Biochemist: The target is a DUF2442 domain-containing protein from Clostridium, possibly just one domain of it: MRKLKIVSVECAVVEENYMLLIYFTDGEVKRFDMKPYLKYGLFKELKSKEKFDKVYVDAMDEIVWQNGSGIGADTLYIKGEKDDTIKSIIRTNG

The starting design is an 85-residue minibinder: SSEEYYLKIDKENIEDERRNLRKRGVSEELIDEAFEIIKEEGEDIRKSPVVLIDFKFKGEKYRLIVANFKRKSGTFLIQLKVKKL

Computed backbone of the complex, before any changes:
């Protein structure tokens, strides 16, 4: 079995319909559908839009919500759908 | 103008992101610079879901990573990371 590439989450933001947009350390952007998970455990609380919207990236570079629920970077990477949209800006006056 | 994007970012989300950067050891002055950049580049930032902004601060090179999403209400949510290059 080939060794899997280690990736973590740089940034993540919520989108409509319980979707997450995730930027990974290897430069990939993926969208992940949270809807299948909202029926389980602490994720049930995330049906509240106010709670779902407060996602953040913790010190372990995993996605977490304030109630302690979270999704690992490897799950997000493997099951997420690739997106190719990134914009770069270089500021020259420093 | 360019500040218009910043004014549309959810205010509680801004405070959350400042706190998250502090927890990662980003200095207050570097956090302030990141938000000034967001204000200045606002038109370009809001046009893409992920924007990478490379900048210099006090002689060092950094990358500001902005993931952002416009809600149906017209407000934005953001997530930030600042990395030294």
């Amino acid at each position: 079995m080939r060794k899997l590439k280690i990736v973590s989450v740089e940034c993540a933001v919520v989108e409509e319909n319980y979707m997450l947009l995730i930027y990974f350390t290897d430069g990939e952007v993926k969208r992940f559908d949270m809807k299948p998970y909202l029926k389980y455990g602490l994720f049930k609380e995330l049906k509240s839009k106010e709670k779902f919207d407060k996602v953040y990236v913790d010190a372990m570079d995993e996605i977490v919500w304030q109630n302690g629920s979270g999704i690992g970077a490897d799950t997000l990477y493997i099951k997420g759908e690739k997106d190719d949209t990134i914009k770069s800006i270089i500021r020259t006056n420093g | 103008s360019s500040e218009e994007y910043y004014l549309k970012i959810d205010k509680e989300n801004i405070e959350d992101e400042r706190r998250n950067l502090r927890k990662r050891g980003v200095s207050e002055e570097l956090i302030d610079e990141a938000f000034e950049i967001i204000k200045e580049e606002g038109e370009d930032i809001r046009k893409s879901p992920v924007v990478l902004i490379d900048f210099k601060f006090k002689g060092e090179k950094y990358r500001l990573i902005v993931a952002n999403f416009k809600r149906k209400s017209g407000t934005f949510l953001i997530q930030l990371k600042v990395k030294k290059l």

Where does it sit?

Structural biologist: It lies across the target's strands around E10 to E16, Y23 and I89 to R91, and reaches D53 and K54 on a target helix. All structures and outcomes here are computer predictions, with nothing measured.

Biochemist: The starting design is the current lead. What do the binder mutations I65→V, Q79→M and K81→Y do in the first trial?

Structural biologist: The variant ranks far lower. In the lead, I65 rests against target E10, C11 and Y23, Q79 against target C11 and A12, and K81 forms salt bridges with target E10 and D61. The variant has no reliable placement, but removing a positive charge between two acids plausibly hurts.

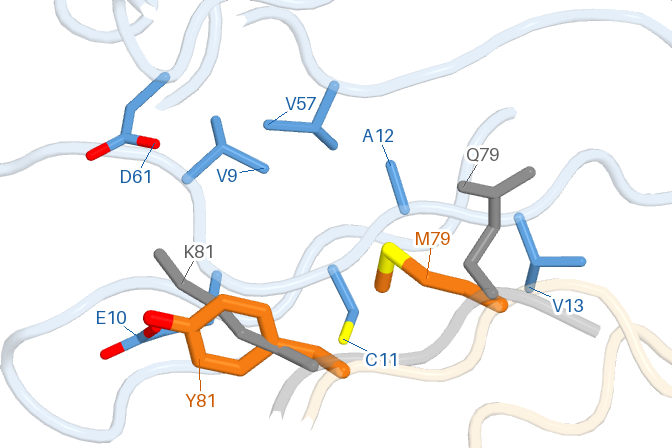
Binder Q79→M and K81→Y, overlaid on the earlier pose near target E10, C11, A12 and D61, with old side chains gray, new ones orange and target residues blue. Dashes in these pictures mark polar contacts in a single prediction; the text goes by what most predictions agree on, which may be fewer bonds.

Biochemist: What about E12→A, R24→E and E41→Y, on the binder's helices?

Structural biologist: That scores below the current lead. The original residues form salt bridges with target K54, D61 and R91, respectively. All three bridges disappear, as do hydrogen bonds from binder R24 to target D58 and from binder K72 to target E16. The new tyrosine only grazes target T92, apparently too little to compensate.

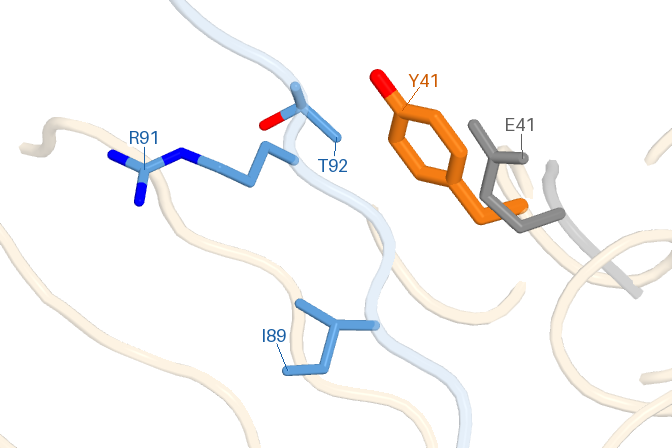
Binder E41→Y beside target I89, R91 and T92.

Biochemist: And E12→R with K83→L?

Structural biologist: Predicted affinity is lower. Arginine puts a positive charge near target K54, where glutamate made a salt bridge. On the binder's third strand, leucine gives up the bridge to target E10. Both probably cost something, despite a new contact between binder D54 and target I90.

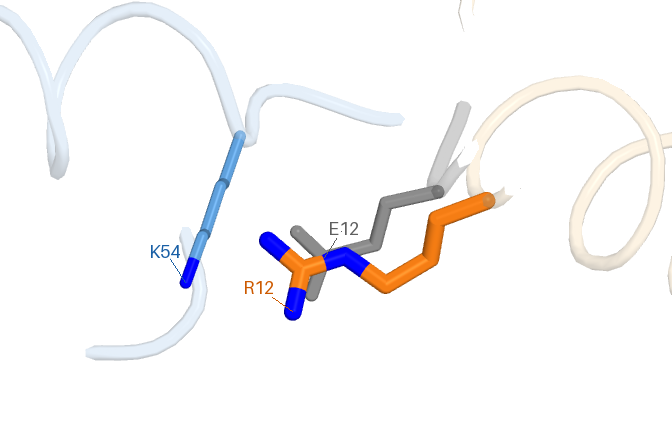
Binder E12→R beside target K54.

Biochemist: How do E41→I, F55→Y and R71→M fare?

Structural biologist: They rank far lower, and the modelled complex is uncertain. Binder E41 and R71 pair with target R91 and D53 in the lead, and hydrophobic replacements cannot make those salt bridges. Binder F55 has no consistent target contact, so the contacts say little about its share.

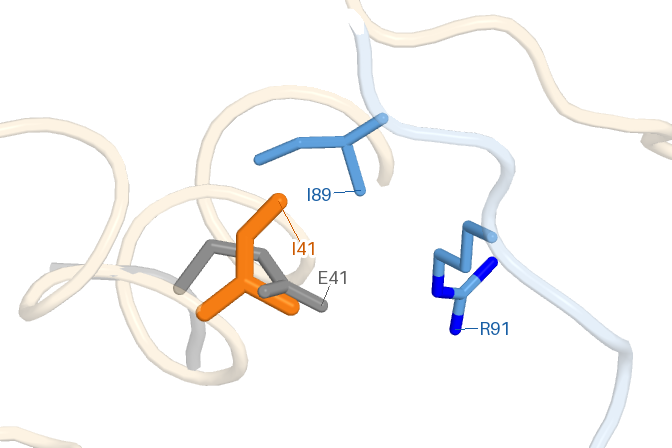
Binder E41→I near target I89 and R91.

Biochemist: What happens with K56→Y and F69→I?

Structural biologist: The pair scores far below the current lead, without a dependable pose. Binder K56 has no steady partner, whereas F69, on the second strand, lies along target V13 to E16. A smaller, branched isoleucine may cover that stretch less well than a flat ring.

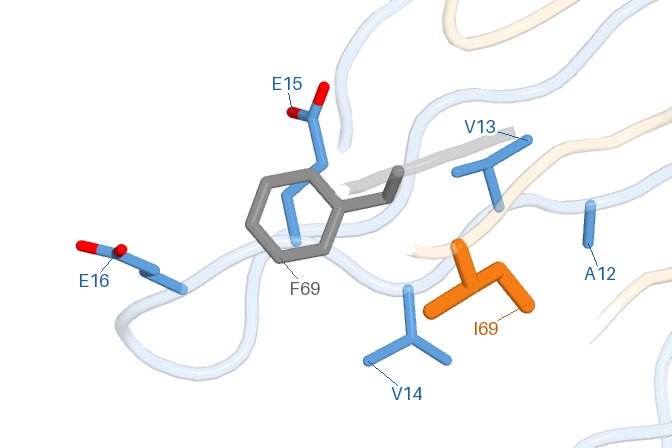
Binder F69→I alongside target A12 to E16.

Biochemist: And D44→T with K81→M?

Structural biologist: Predicted affinity is far lower, and the binder's position is unresolved. Binder D44 has no steady target contact in the lead. Methionine roughly matches the length of binder K81 but lacks its charge, which again suggests that target E10 and D61 favor a positive partner.

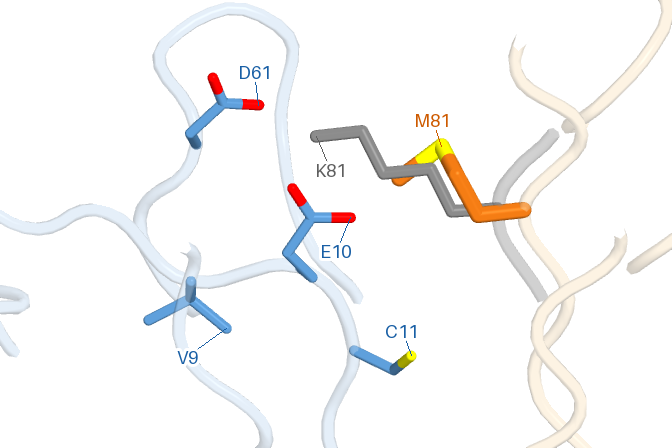
Binder K81→M near target V9, E10, C11 and D61.

Biochemist: What comes of S48→A, F69→A and Q79→N?

Structural biologist: This trial ranks far lower, with no trustworthy pose. In the lead, loop residue S48 only brushes target I86 and K87, while Q79 meets target C11 and A12. Stripping the binder's F69 ring from target V13 to E16 is a plausible cause, though it isn't isolated.

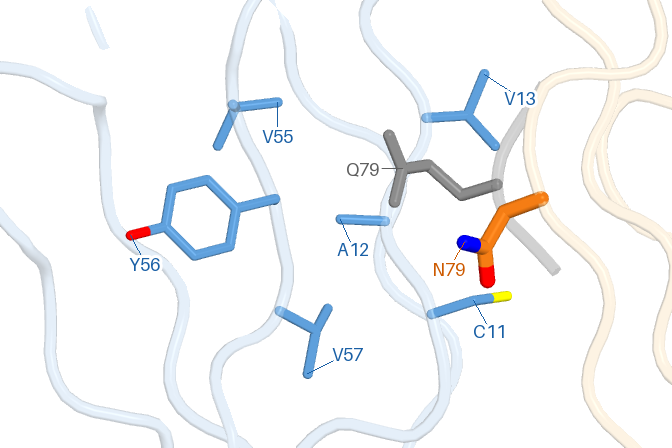
Binder Q79→N near target C11 to V13 and V55 to V57.

Biochemist: How about E33→R and R46→E, both on the binder's third helix?

Structural biologist: That ranks higher and becomes the current lead, so both mutations carry forward. Neither original residue has a steady target contact. Binder R33 now hydrogen-bonds to target N93, while binder E46 still has no partner. Arginine's reach and hydrogen-bond donors may explain the gain, but the two charge reversals can't be separated.

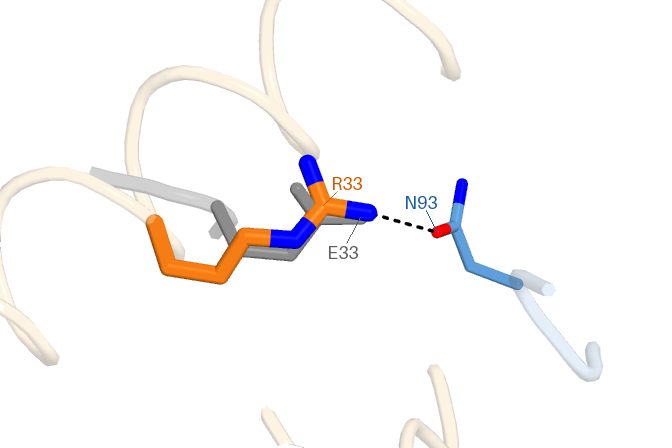
Binder E33→R beside target N93.

Biochemist: On that lead, what do D54→N, A67→L and K72→E do?

Structural biologist: They score far below it. Binder N54 keeps the backbone hydrogen bonds to target R91 and N93, but E72 loses hold of target E16, and binder position 67 moves from target V13 to C11. The pose shifts: binder R63 gains target E10 and T25, while the second helix loses target K54 and Y56. Leucine's bulk may be displacing the binder.

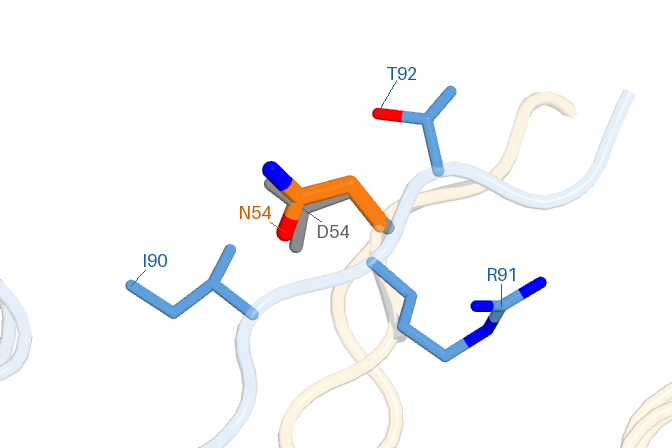
Binder D54→N near target I90, R91 and T92, with the old binder overlaid on the new pose.

Biochemist: And P49→A with A67→L?

Structural biologist: Predicted affinity is far lower, and no clear arrangement emerges. In the lead, loop residue P49 nestles against target L21 and I86, and A67 against target V13. Shrinking one may leave a gap, while enlarging the other may crowd a close fit.

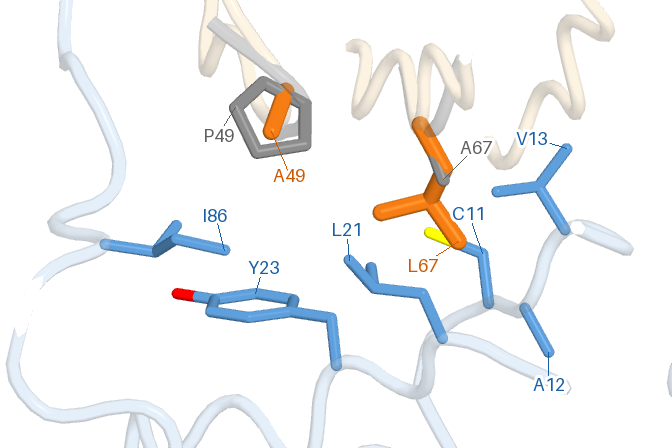
Binder A67→L and P49→A, overlaid on the earlier pose near target C11, V13, L21 and I86.

Biochemist: What about E40→D and L52→M?

Structural biologist: They rank far lower, leaving the pose in doubt. In the lead, E40 hydrogen-bonds to target N93. Binder L52 sits against target Y23 and I90 while its backbone pairs with target I89 and R91. Aspartate may fall short, and flexible methionine may support that strand pairing poorly.

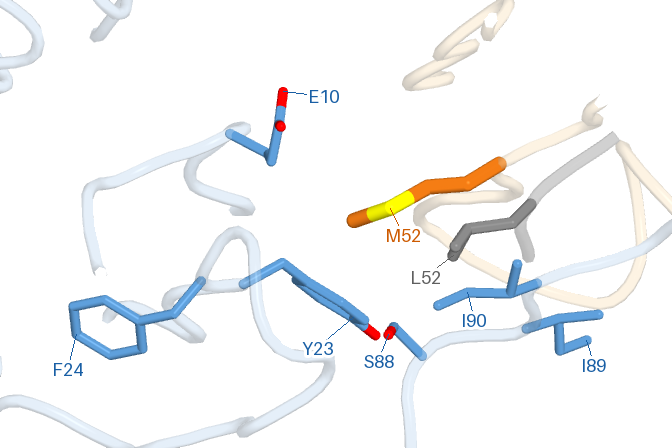
Binder L52→M near target Y23, S88, I89 and I90.

Biochemist: How does the trial with F69→Q, I78→W and K83→P go?

Structural biologist: It scores far below the current lead and cannot be placed reliably. The binder gives up its ring against target V13, E15 and E16, and its K83 charge beside target E10. Proline also tends to disrupt strands. Binder I78 only skims target V13, so tryptophan's role is unclear.

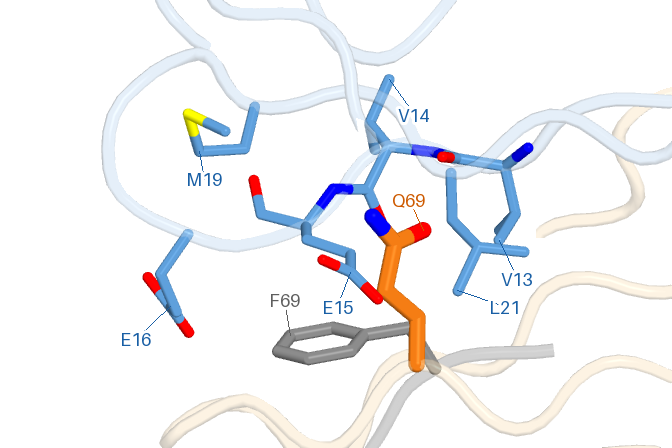
Binder F69→Q, overlaid on the earlier pose near target V13 to E16, M19 and L21.

Biochemist: And R19→E, K72→R and K83→H?

Structural biologist: Predicted affinity is far lower, with an uncertain pose. Binder R19 has no steady target contact, and K72 hydrogen-bonds to target E16 through its backbone, which arginine could also do. Histidine, shorter and mostly neutral, would likely lose the bridge to target E10, but the contacts don't fully explain so large a drop.

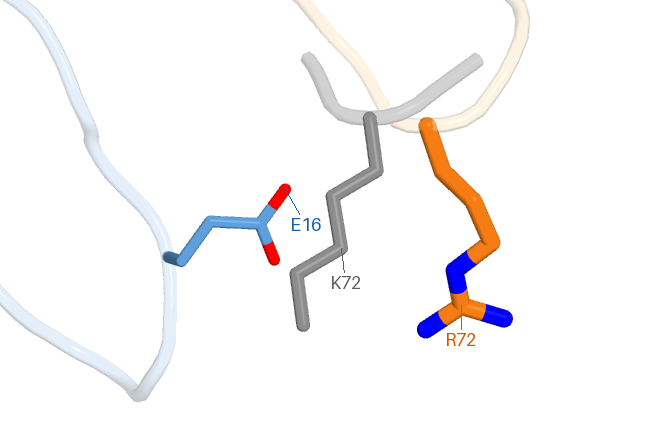
Binder K72→R beside target E16.

Biochemist: What do E41→N, F69→Y and Q79→N give?

Structural biologist: The variant ranks about level with the current lead, which stays. Binder N41 loses the salt bridge to target R91 and the hydrogen bond to target N93. Binder Y69 keeps the ring contacts and adds a hydrogen bond to target E16's backbone, while N79 preserves glutamine's contacts with target C11 and A12. Gains and losses may cancel.

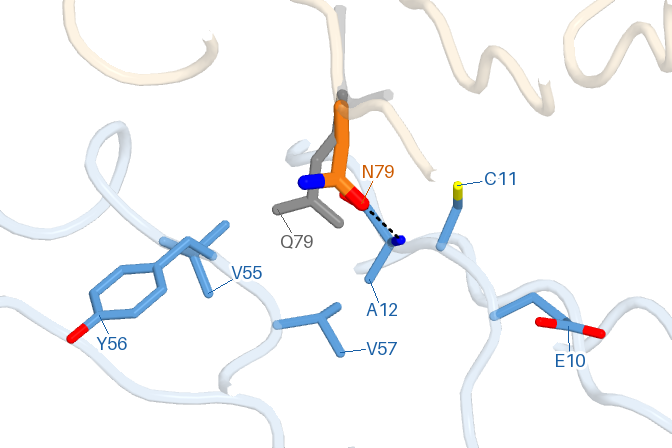
Binder Q79→N near target E10 to A12 and V55 to V57.

Biochemist: What about N20→F with F69→Y?

Structural biologist: That ranks far lower. Binder Y69 makes the same contacts as in the previous trial, and F20 touches target Y56 as asparagine did, but binder R71 loses its salt bridge to target D53. The larger side chain on the second helix may disturb that region, though neither mutation is tested alone.

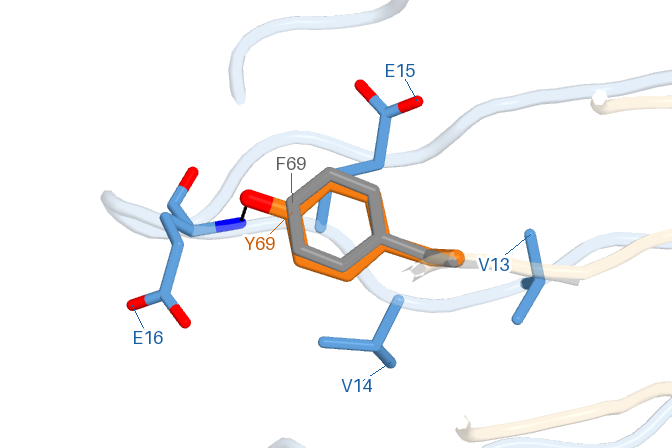
Binder F69→Y alongside target V13 to E16.

Biochemist: And D54→N, K72→E and Q79→N?

Structural biologist: This scores above the current lead and replaces it, carrying all three mutations forward. Binder N54 keeps its backbone bonds to target R91 and N93, N79 keeps the hydrogen bond to target A12's backbone, and A67 gains contact with target C11. Binder E72 trades its hydrogen bond for a like charge near target E16, so the contacts don't readily explain the gain. The earlier trial with D54→N and K72→E had A67→L instead of Q79→N, which casts further suspicion on leucine.

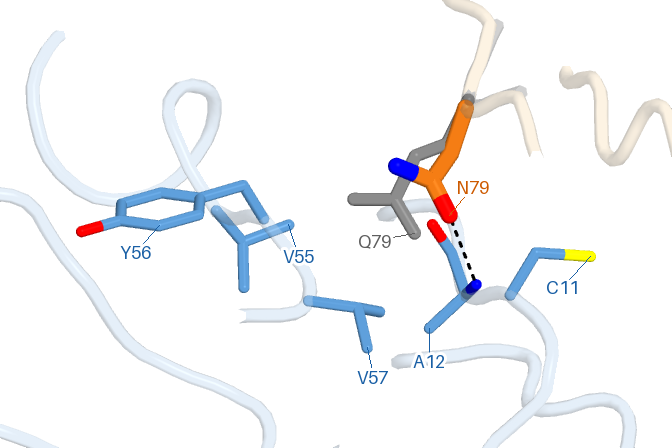
Binder Q79→N near target C11, A12 and V55 to V57.

Biochemist: From there, how do E43→D and P49→A fare?

Structural biologist: Predicted affinity is far lower. Binder position 43 has no steady target contact either way. Alanine loses proline's contacts with target L21 and I86, and binder V51 comes away from target I89. Proline's rigid ring may both fill that hydrophobic patch and position the following strand.

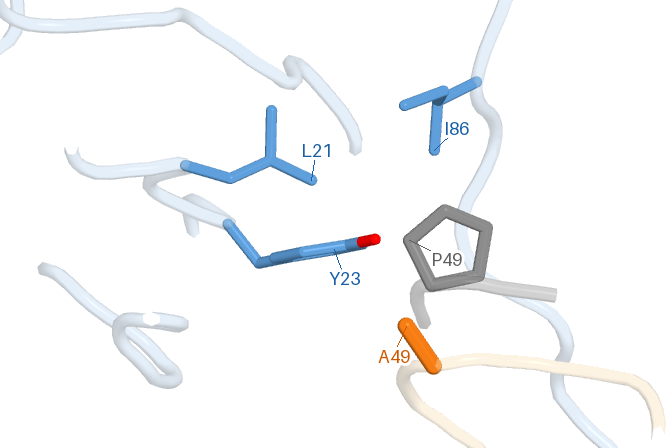
Binder P49→A near target L21, Y23 and I86.

Biochemist: What happens with E43→D, A67→L and F69→A?

Structural biologist: They score far below the current lead. Binder D43 has no partner, L67 keeps target C11 but loses V13, and A69 no longer reaches target V13 to E16. The pose shifts as in the first A67→L trial, with binder R63 gaining target E10 and T25 and the second helix losing target K54 and Y56. That recurrence suggests leucine is too large here.

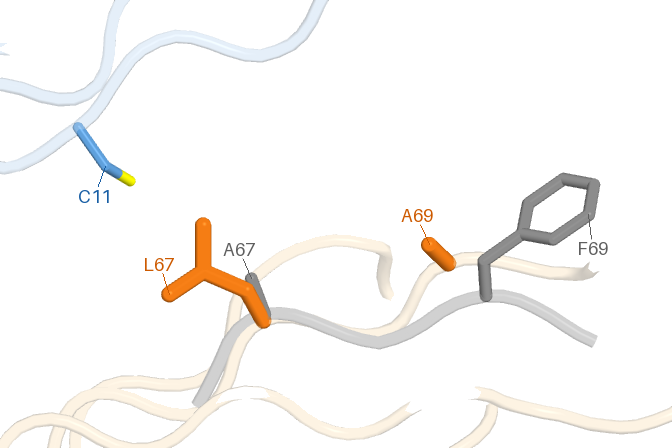
Binder F69→A and A67→L near target C11, with the old binder overlaid on the new pose.

Biochemist: Which design is best overall?

Structural biologist: The one carrying E33→R, R46→E, D54→N, K72→E and Q79→N. It ranks far higher than the start, and its interface is confidently predicted. Its sequence is: SSEEYYLKIDKENIEDERRNLRKRGVSEELIDRAFEIIKEEGEDIEKSPVVLINFKFKGEKYRLIVANFKRESGTFLINLKVKKL

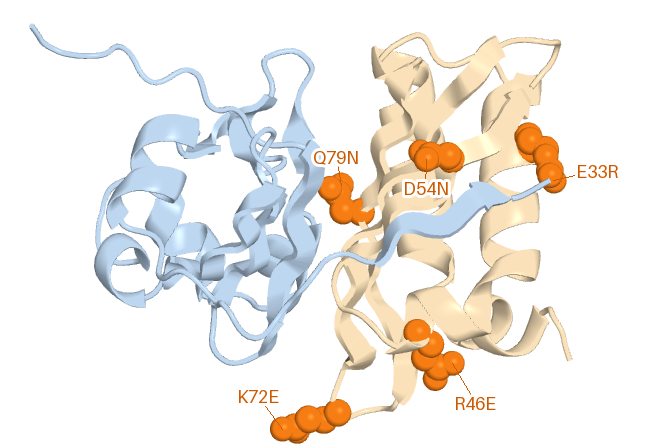
The final complex, with the target pale blue, the binder pale orange and side chains that differ from the start as orange spheres.

Biochemist: So what does this target want from a binder?

Structural biologist: The mutations come in groups, so individual preferences are inferences. The predictions favor a binder strand whose backbone, at positions 50, 52 and 54, pairs with target I89, R91 and N93, with proline at 49 and leucine at 52 covering nearby hydrophobic residues. Along target E10 to E16, they favor binder isoleucine at 65, small alanine at 67, an aromatic ring at 69 and an amide at 79.

Around that core, they favor complementary charges: binder E12 and D16 for target K54, binder R71 for target D53, binder R24 and K81 for target D61, and binder K81 and K83 for target E10. The binder's third helix supplies R33, E40 and E41 to hydrogen-bond with target N93, and D44 to pair with target R91. The predictions disfavor designs that neutralize or reverse the charges facing target E10, K54 and D61, add bulk at binder 20 or 67, or remove the rings at binder 49 or 69.